The target is Activator of Hsp90 ATPase homologue 1/2-like C-terminal domain-containing protein.

Target sequence: MSDTSIAVTRILDATPDAIFDVLSNPERHHEIDGSGTVVSDDHTDRVQAVGDVFRMNMSTEAMGDYQTDNHVIGFDQNKLIAWKTAPAGEEPPGWQWVWELNATDSSTTEVTLSYDWSAMDPKLAQKLGMPVISHDDLEASLKKLGATAGP

Starting minibinder sequence: DKEKFLKELKAEIIEELRKHKFSSYQEYRKEMEKIAEELIKAKLFEANDSRLIEEINVFVSEKENYYTIYFTIGGKTFKLEIEKEIFEESLKQ

Nothing here is measured; all structures and outcomes are computed predictions.

## Round 1

S61V and T77V alter two binder strands. Ser61 hydrogen-bonds to target Asp116, while Thr77 hydrogen-bonds to target Asp76. With both applied, binding is presumably enhanced, and this variant becomes the parent sequence. Val61 packs against target Val98, and Val77 against Asp76 and Leu80. Covering these nonpolar side chains may outweigh the lost hydrogen bonds, though neither mutation can be credited alone.

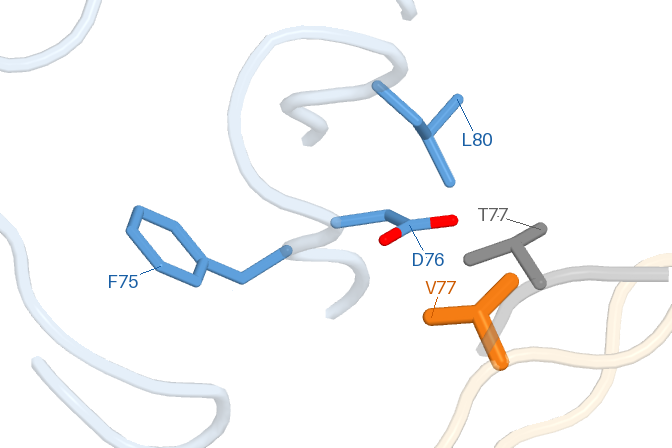
T77V beside target Phe75, Asp76 and Leu80, with the old side chain gray, the new one orange and target residues blue. Only one of the repeated predictions is pictured each time, with dashes for its possible hydrogen bonds; the text follows the consensus of the predictions, so the two can differ.

## Round 2

The mutations are E62Q, E64L and Y70L. Binder Glu62 hydrogen-bonds to target Ser2 and Ser5, Glu64 grazes Met1, and Tyr70 rests on Leu80 and Glu100, hydrogen-bonding to the latter. Introduced together, they severely compromise predicted affinity, and the parent stays. No reliable pose emerges, so the cause is unclear, although two well-connected residues change at once.

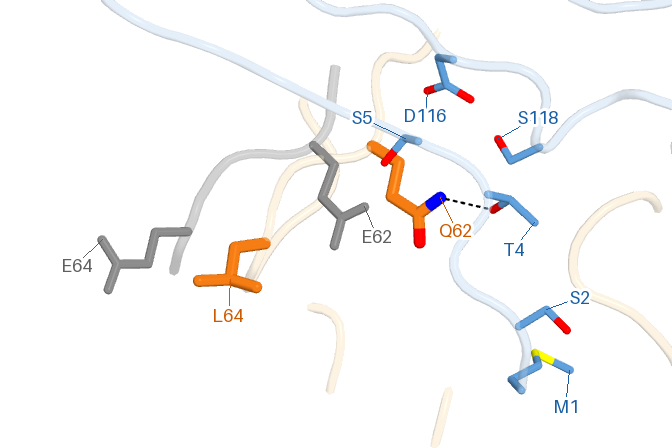
E62Q and E64L near target Met1, Ser2, Thr4 and Ser5.

## Round 3

Y25V, V61G and V77T affect binder Tyr25, which lies against target Ser2 and Ser118, and the two valines from round 1. Introducing them keeps predicted affinity about level, and the parent is retained. Val25 and Gly61 make little contact, while Thr77 regains its hydrogen bonds to Asp76. These may offset the lost packing, and neither of the parent's valines appears indispensable.

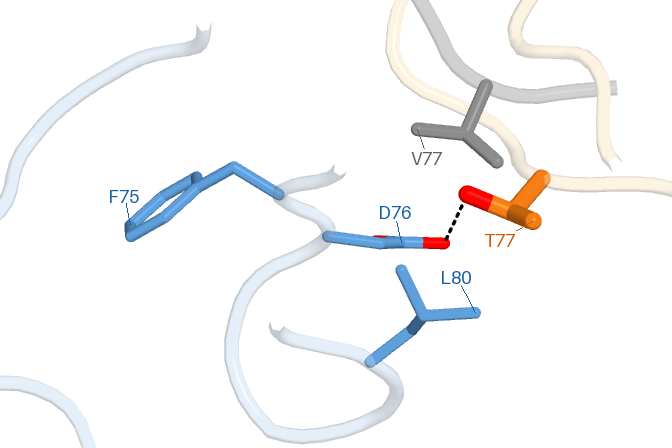
V77T with target Phe75, Asp76 and Leu80.

## Round 4

This round combines N57Q, K63R and Y70L. Binder Asn57 brushes target Val50 and Ile73, loop residue Lys63 forms a salt bridge with Glu100, and Tyr70 contacts Leu80 and Glu100. The predicted outcome is a large loss of affinity, so none is kept. Gln57 packs on Val50, and Arg63 preserves the bridge while adding a hydrogen bond to Ser114. Leu70 touches only Leu80, making the missing ring, shared with round 2, a plausible cause.

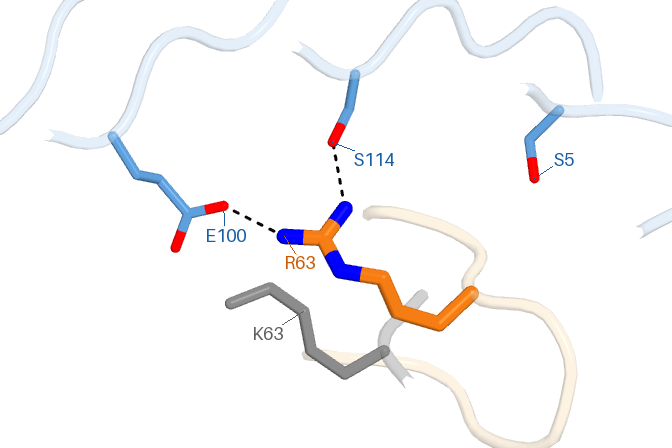
K63R with target Ser5, Glu100 and Ser114.

## Round 5

F59Y, V61A and E62T all fall in the binder's first strand. Phe59 sits on target Ile73, Gly74, Ala82 and Val98, Val61 on Val98, and Glu62 against the N-terminal residues. With these in place, modelled binding is much weaker than for the parent sequence, which stands. Tyr59 covers the same patch, Ala61 hardly makes contact, and Thr62 bonds only through its backbone. A hydroxyl in nonpolar surroundings or the lost glutamate side chain could be responsible.

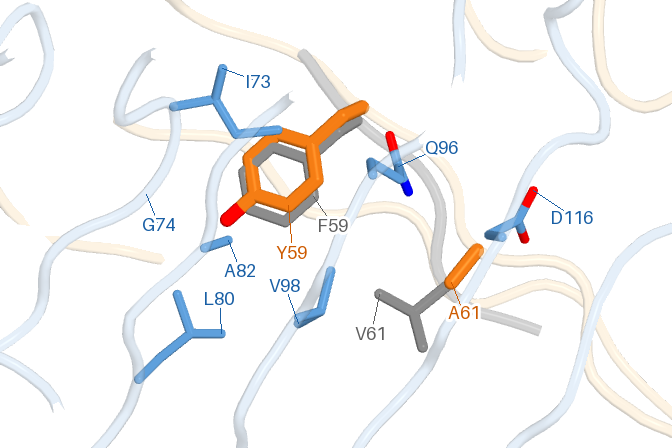
F59Y and V61A near target Ile73, Gly74, Ala82 and Val98.

## Round 6

K30A, V61R and Y70P replace binder residues that pack against target Ala119, Val98 and the Leu80/Glu100 pair, respectively. With them applied, binding is presumably greatly reduced, and they are discarded. The complex cannot be modelled with confidence. Proline lacks the backbone NH used in strand pairing and may disrupt the binder's sheet, while arginine may crowd position 61.

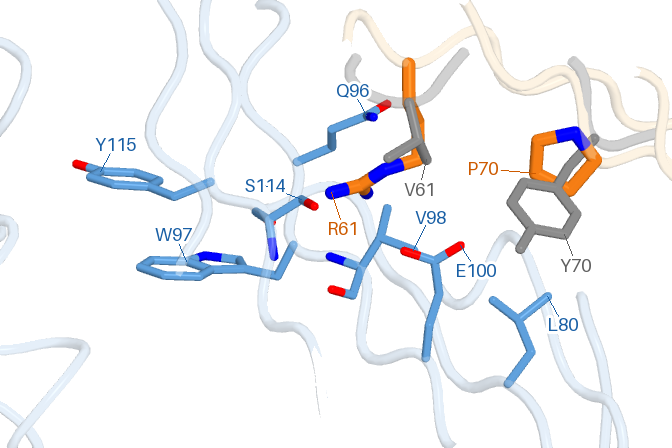
V61R and Y70P laid onto the parent's pose, near target Leu80, Val98 and Glu100.

## Round 7

F59Y, V61L and E62M revisit the binder residues facing the target's Ile73 patch, Val98 and N-terminus. Introduced into the binder, they give a computed affinity that is compromised, leaving the parent unchanged. Tyr59 loses Val98, Leu61 reaches Val98 and Asp116, and Met62 packs on Thr4 and Ser118 with only backbone hydrogen bonds. Binder salt bridges from Arg29 to Asp116 and Lys63 to Glu100 also vanish, so the added packing may not repay the polar losses.

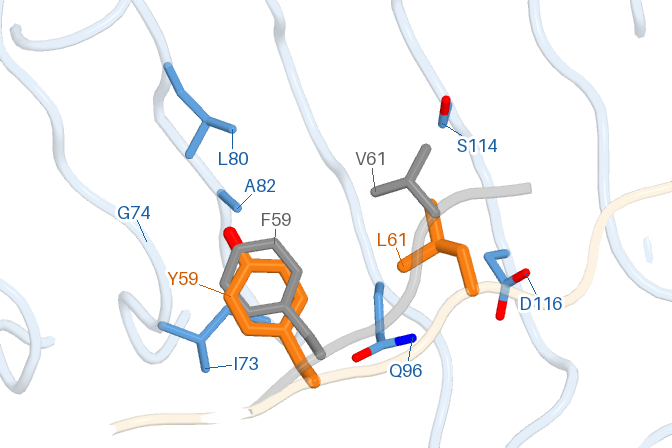
F59Y and V61L near target Ile73, Gly74, Ala82 and Asp116.

## Round 8

Next come R29V and T72N. Arg29, on the binder's second helix, forms a salt bridge with target Asp116 and hydrogen-bonds to Gln96 and Ser118; Thr72, in the second strand, skims Val50 and Ile73. Introducing the pair leaves predicted affinity essentially unchanged, and the parent remains. Val29 settles on Ala119, while Asn72 packs on Val50 and hydrogen-bonds to the Phe75 backbone. Either the arginine's bonds are worth little or the new contacts compensate.

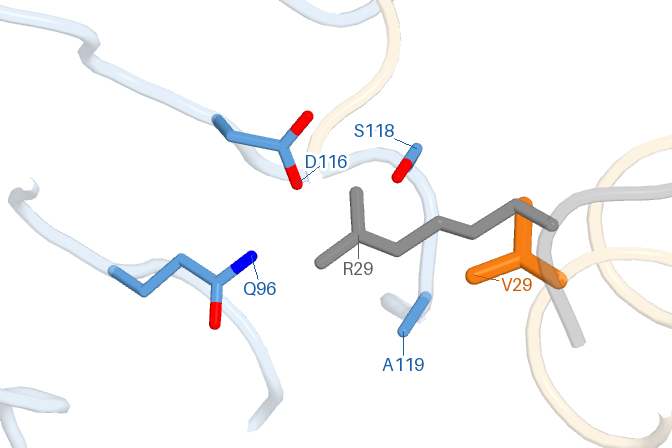
R29V with target Gln96, Asp116, Ser118 and Ala119.

## Round 9

F59Q and E62D change the binder's ring on target Ile73, Gly74, Ala82 and Val98, and its glutamate bonded to Ser2 and Ser5. The prediction is a large loss of affinity, and both are dropped. No dependable pose is found. Glutamine is probably a poor cover for a hydrophobic patch, and aspartate keeps the charge but has less reach.

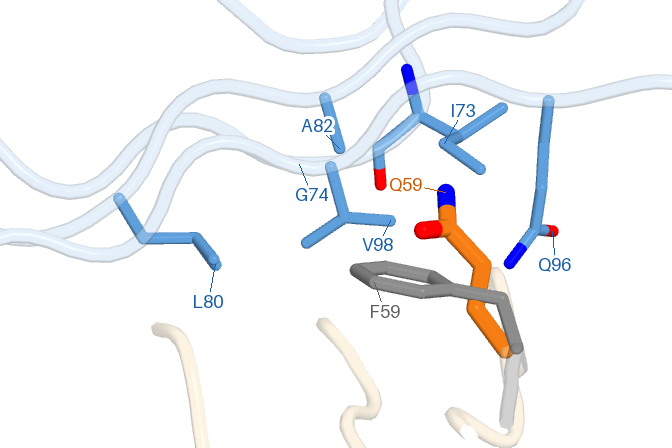
F59Q laid onto the parent's pose, near target Ile73, Gly74, Ala82 and Val98.

## Round 10

V61L and K63R alter the binder's contact with target Val98 and its salt bridge to Glu100. With both in place, predicted binding is weaker than for the parent sequence, which is kept. Leu61 touches Val98, Ser114 and Asp116, and Arg63 bonds to Glu100 and Ser114. These extra contacts do not explain the decline. Binder Glu62 changes partners, so the larger leucine may be nudging the strand.

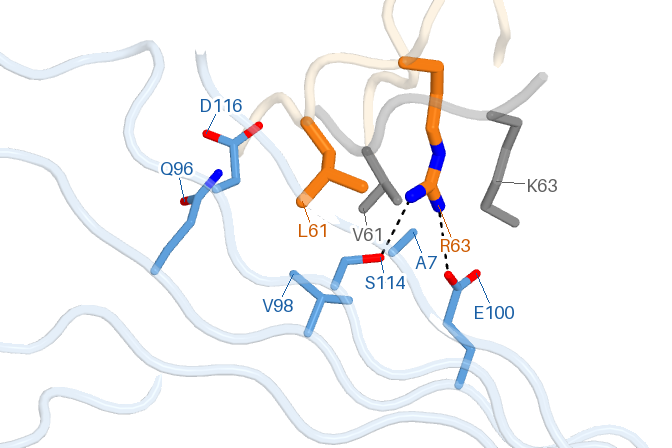
V61L and K63R near target Val98, Glu100, Ser114 and Asp116.

## Round 11

The mutations are K63R, T72N and G74A. Binder Lys63 pairs with target Glu100, Thr72 lightly touches Val50 and Ile73, and the binder's loop residue Gly74 has no stable contact. With all three applied, binding is presumably enhanced, making this the new parent sequence.

Arg63 holds Glu100 and adds Ser114, as its branched guanidinium group allows. Asn72 packs on target Val50 and Gly74 and hydrogen-bonds to the Phe75 backbone, while Ala74 stays off the interface. Elsewhere, binder Val61 now rests on Asp116, and Arg29 loses its bridge to that residue. The new hydrogen bonds may help, but no mutation is isolated. The losses in rounds 4 and 10 now look more likely to stem from the changes accompanying K63R.

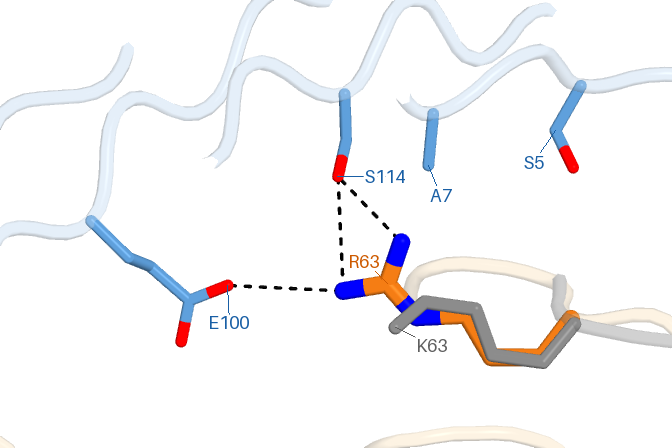
K63R with target Glu100 and Ser114, the old binder laid onto the new pose.

## Round 12

Q26V and Y70F remove polar groups from the binder. Gln26 hydrogen-bonds to the backbone of target Ala119 and Met120, and Tyr70 to Glu100. Introduced together, they give a predicted affinity that is conserved, and the parent stays. Val26 packs on Pro122, and Phe70 still lies on Leu80 and Glu100. This suggests that the ring at position 70 matters more than its hydroxyl.

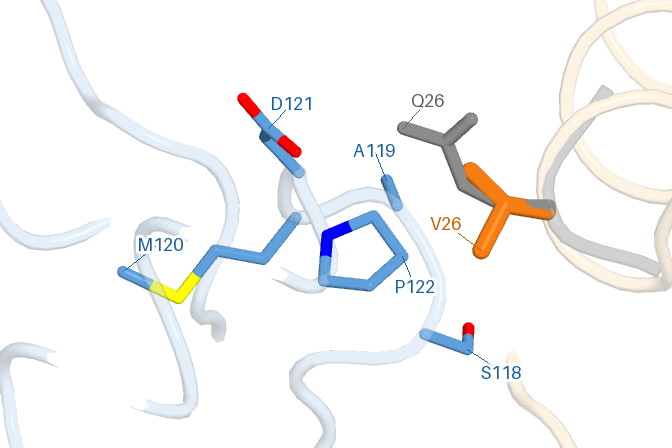
Q26V beside the target loop from Ser118 to Pro122.

## Round 13

R29M and V61Y replace binder Arg29, which contacts target Ser118 and Ala119, and Val61, which rests on Asp116. Introducing them sharply lowers computed affinity, and neither is adopted. Met29 makes scant contact, while Tyr61 extends to Leu80, Val98 and Glu100. The pose shifts, and binder Glu62 loses hydrogen bonds to Thr4 and Ser5. The bulky ring probably displaces the binder despite making contacts of its own.

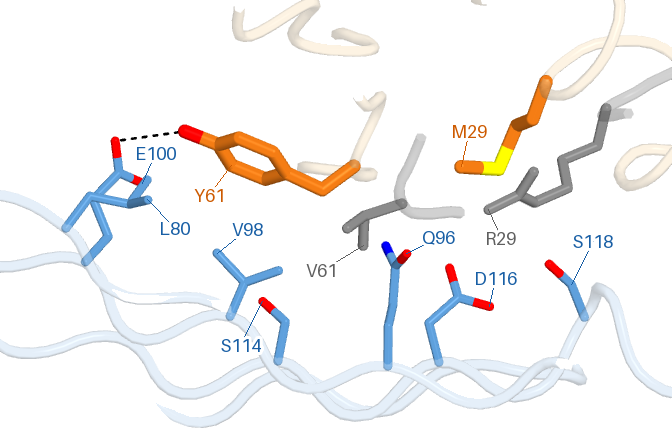
V61Y and R29M near target Leu80, Val98, Glu100 and Ser118.

## Round 14

This round tries I14T, R29V and G75D. Binder Ile14, in the first helix, has no lasting target contact, Arg29 meets target Ser118 and Ala119, and Gly75 skirts Phe75, Asp76 and Gln77. The predicted outcome is no appreciable change in affinity, so the parent continues. Thr14 and Asp75 remain peripheral, and Val29 packs on Ser118 and Ala119. As in round 8, position 29 seems not to need a charge.

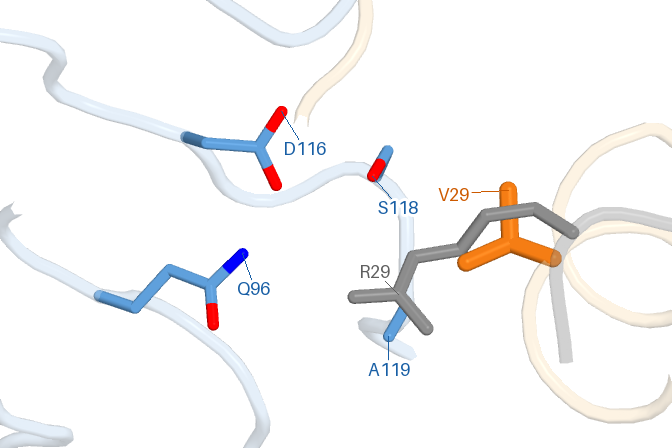
R29V near target Asp116, Ser118 and Ala119.

## Round 15

Q26Y, R29W and Y70R change the binder's Gln26 and Arg29, both against the target loop around Ala119, and Tyr70, against Leu80 and Glu100. With these in place, modelled binding is far weaker than for the parent sequence, and they are set aside. No credible pose results. Two large rings may overcrowd the loop, and arginine may be a poor substitute over Leu80 despite the nearby acid.

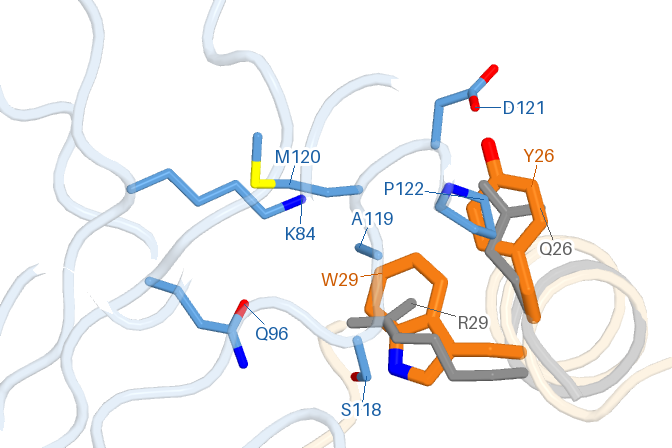
Q26Y and R29W near target Ser118, Ala119 and Met120.

## Round 16

Y70V and K76N affect binder Tyr70, on target Leu80 and Glu100, and Lys76, in marginal contact with Phe75 and Asp76. With the pair applied, binding is presumably much reduced, and the parent holds. Val70 scarcely reaches Leu80, and Asn76 has no persistent contact. Because Lys76 contributes so little contact, the missing aromatic ring is the likelier cause.

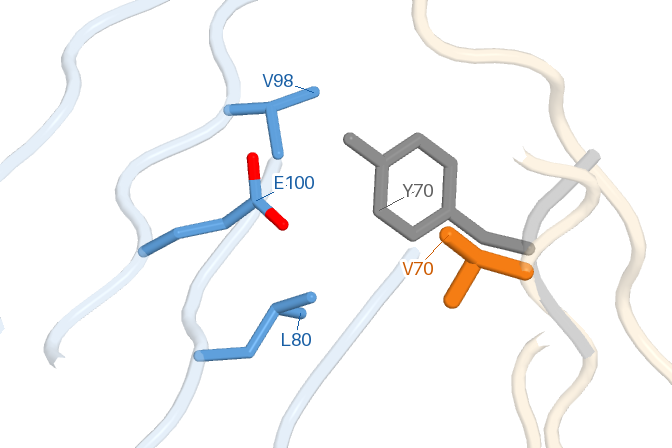
Y70V with target Leu80, Val98 and Glu100.

## Round 17

The mutations are K30F, N57I and V60Y. Binder Lys30 leans on target Ala119, Asn57 contacts Val50 and Ile73 and bonds to the latter's backbone, and Val60 hydrogen-bonds through its own backbone to Gln96. Introduced into the binder, they give an expected affinity that is roughly conserved, and are not carried forward. Phe30 leaves the interface, Ile57 retains the packing, and Tyr60 keeps the backbone bond while reaching Ser118 and Ala119. That addition may balance the hydrogen bonds lost from binder positions 26 and 57.

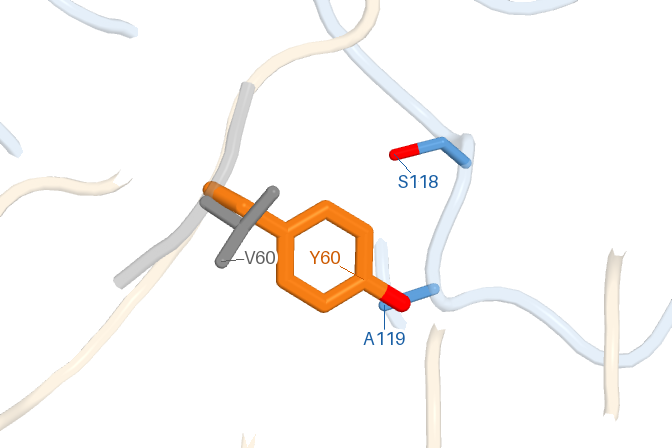
V60Y with target Ser118 and Ala119.

## Round 18

R29H and E33D lie on the binder's second helix, where Arg29 contacts target Ser118 and Ala119 and Glu33 just reaches Lys84. Introducing them lowers predicted affinity, so the parent is retained. His29 reproduces the arginine's contacts, while Asp33 no longer reaches the target. These small differences explain little, though aspartate's poorer helix propensity might contribute.

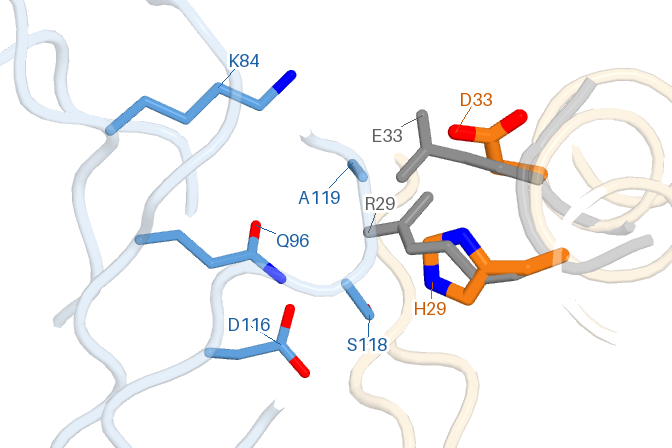
R29H and E33D near target Lys84, Ser118 and Ala119.

## Final design

The best design comes from round 11 and carries S61V, K63R, T72N, G74A and T77V. Its interface is modelled with confidence, and it is predicted to bind far better than the starting design.

Final sequence: DKEKFLKELKAEIIEELRKHKFSSYQEYRKEMEKIAEELIKAKLFEANDSRLIEEINVFVVERENYYTIYFNIAGKVFKLEIEKEIFEESLKQ

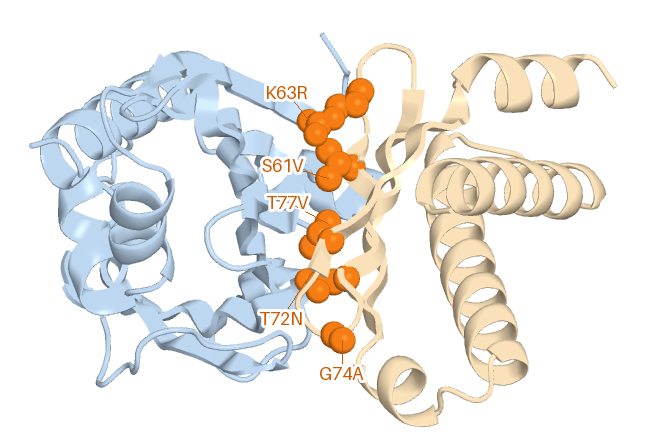
The final complex, with the target pale blue, the binder pale orange and side chains that differ from the start as orange spheres.

## What the target wants

The predictions favor two aromatic anchors on the binder's sheet: phenylalanine at 59, over target Ile73, Gly74, Ala82 and Val98, and tyrosine or phenylalanine at 70, over Leu80 and Glu100. They also favor glutamate at 62, facing the target's N-terminal residues. Every variant replacing Phe59 or Glu62, or removing the ring at 70, fares worse, although each carries other mutations too.

Position 61 appears to suit a compact residue such as valine, with leucine, arginine and tyrosine best avoided. The preferred combination also has binder Arg63 linking target Glu100 and Ser114, Asn72 bonding to the Phe75 backbone, and Val77 against Leu80.

Binder positions 26, 29, 30, 57 and 60 look more forgiving. Even so, the predictions argue against large rings at 26 and 29 together, proline in the second strand, and extra contacts that come at the cost of shifting the pose.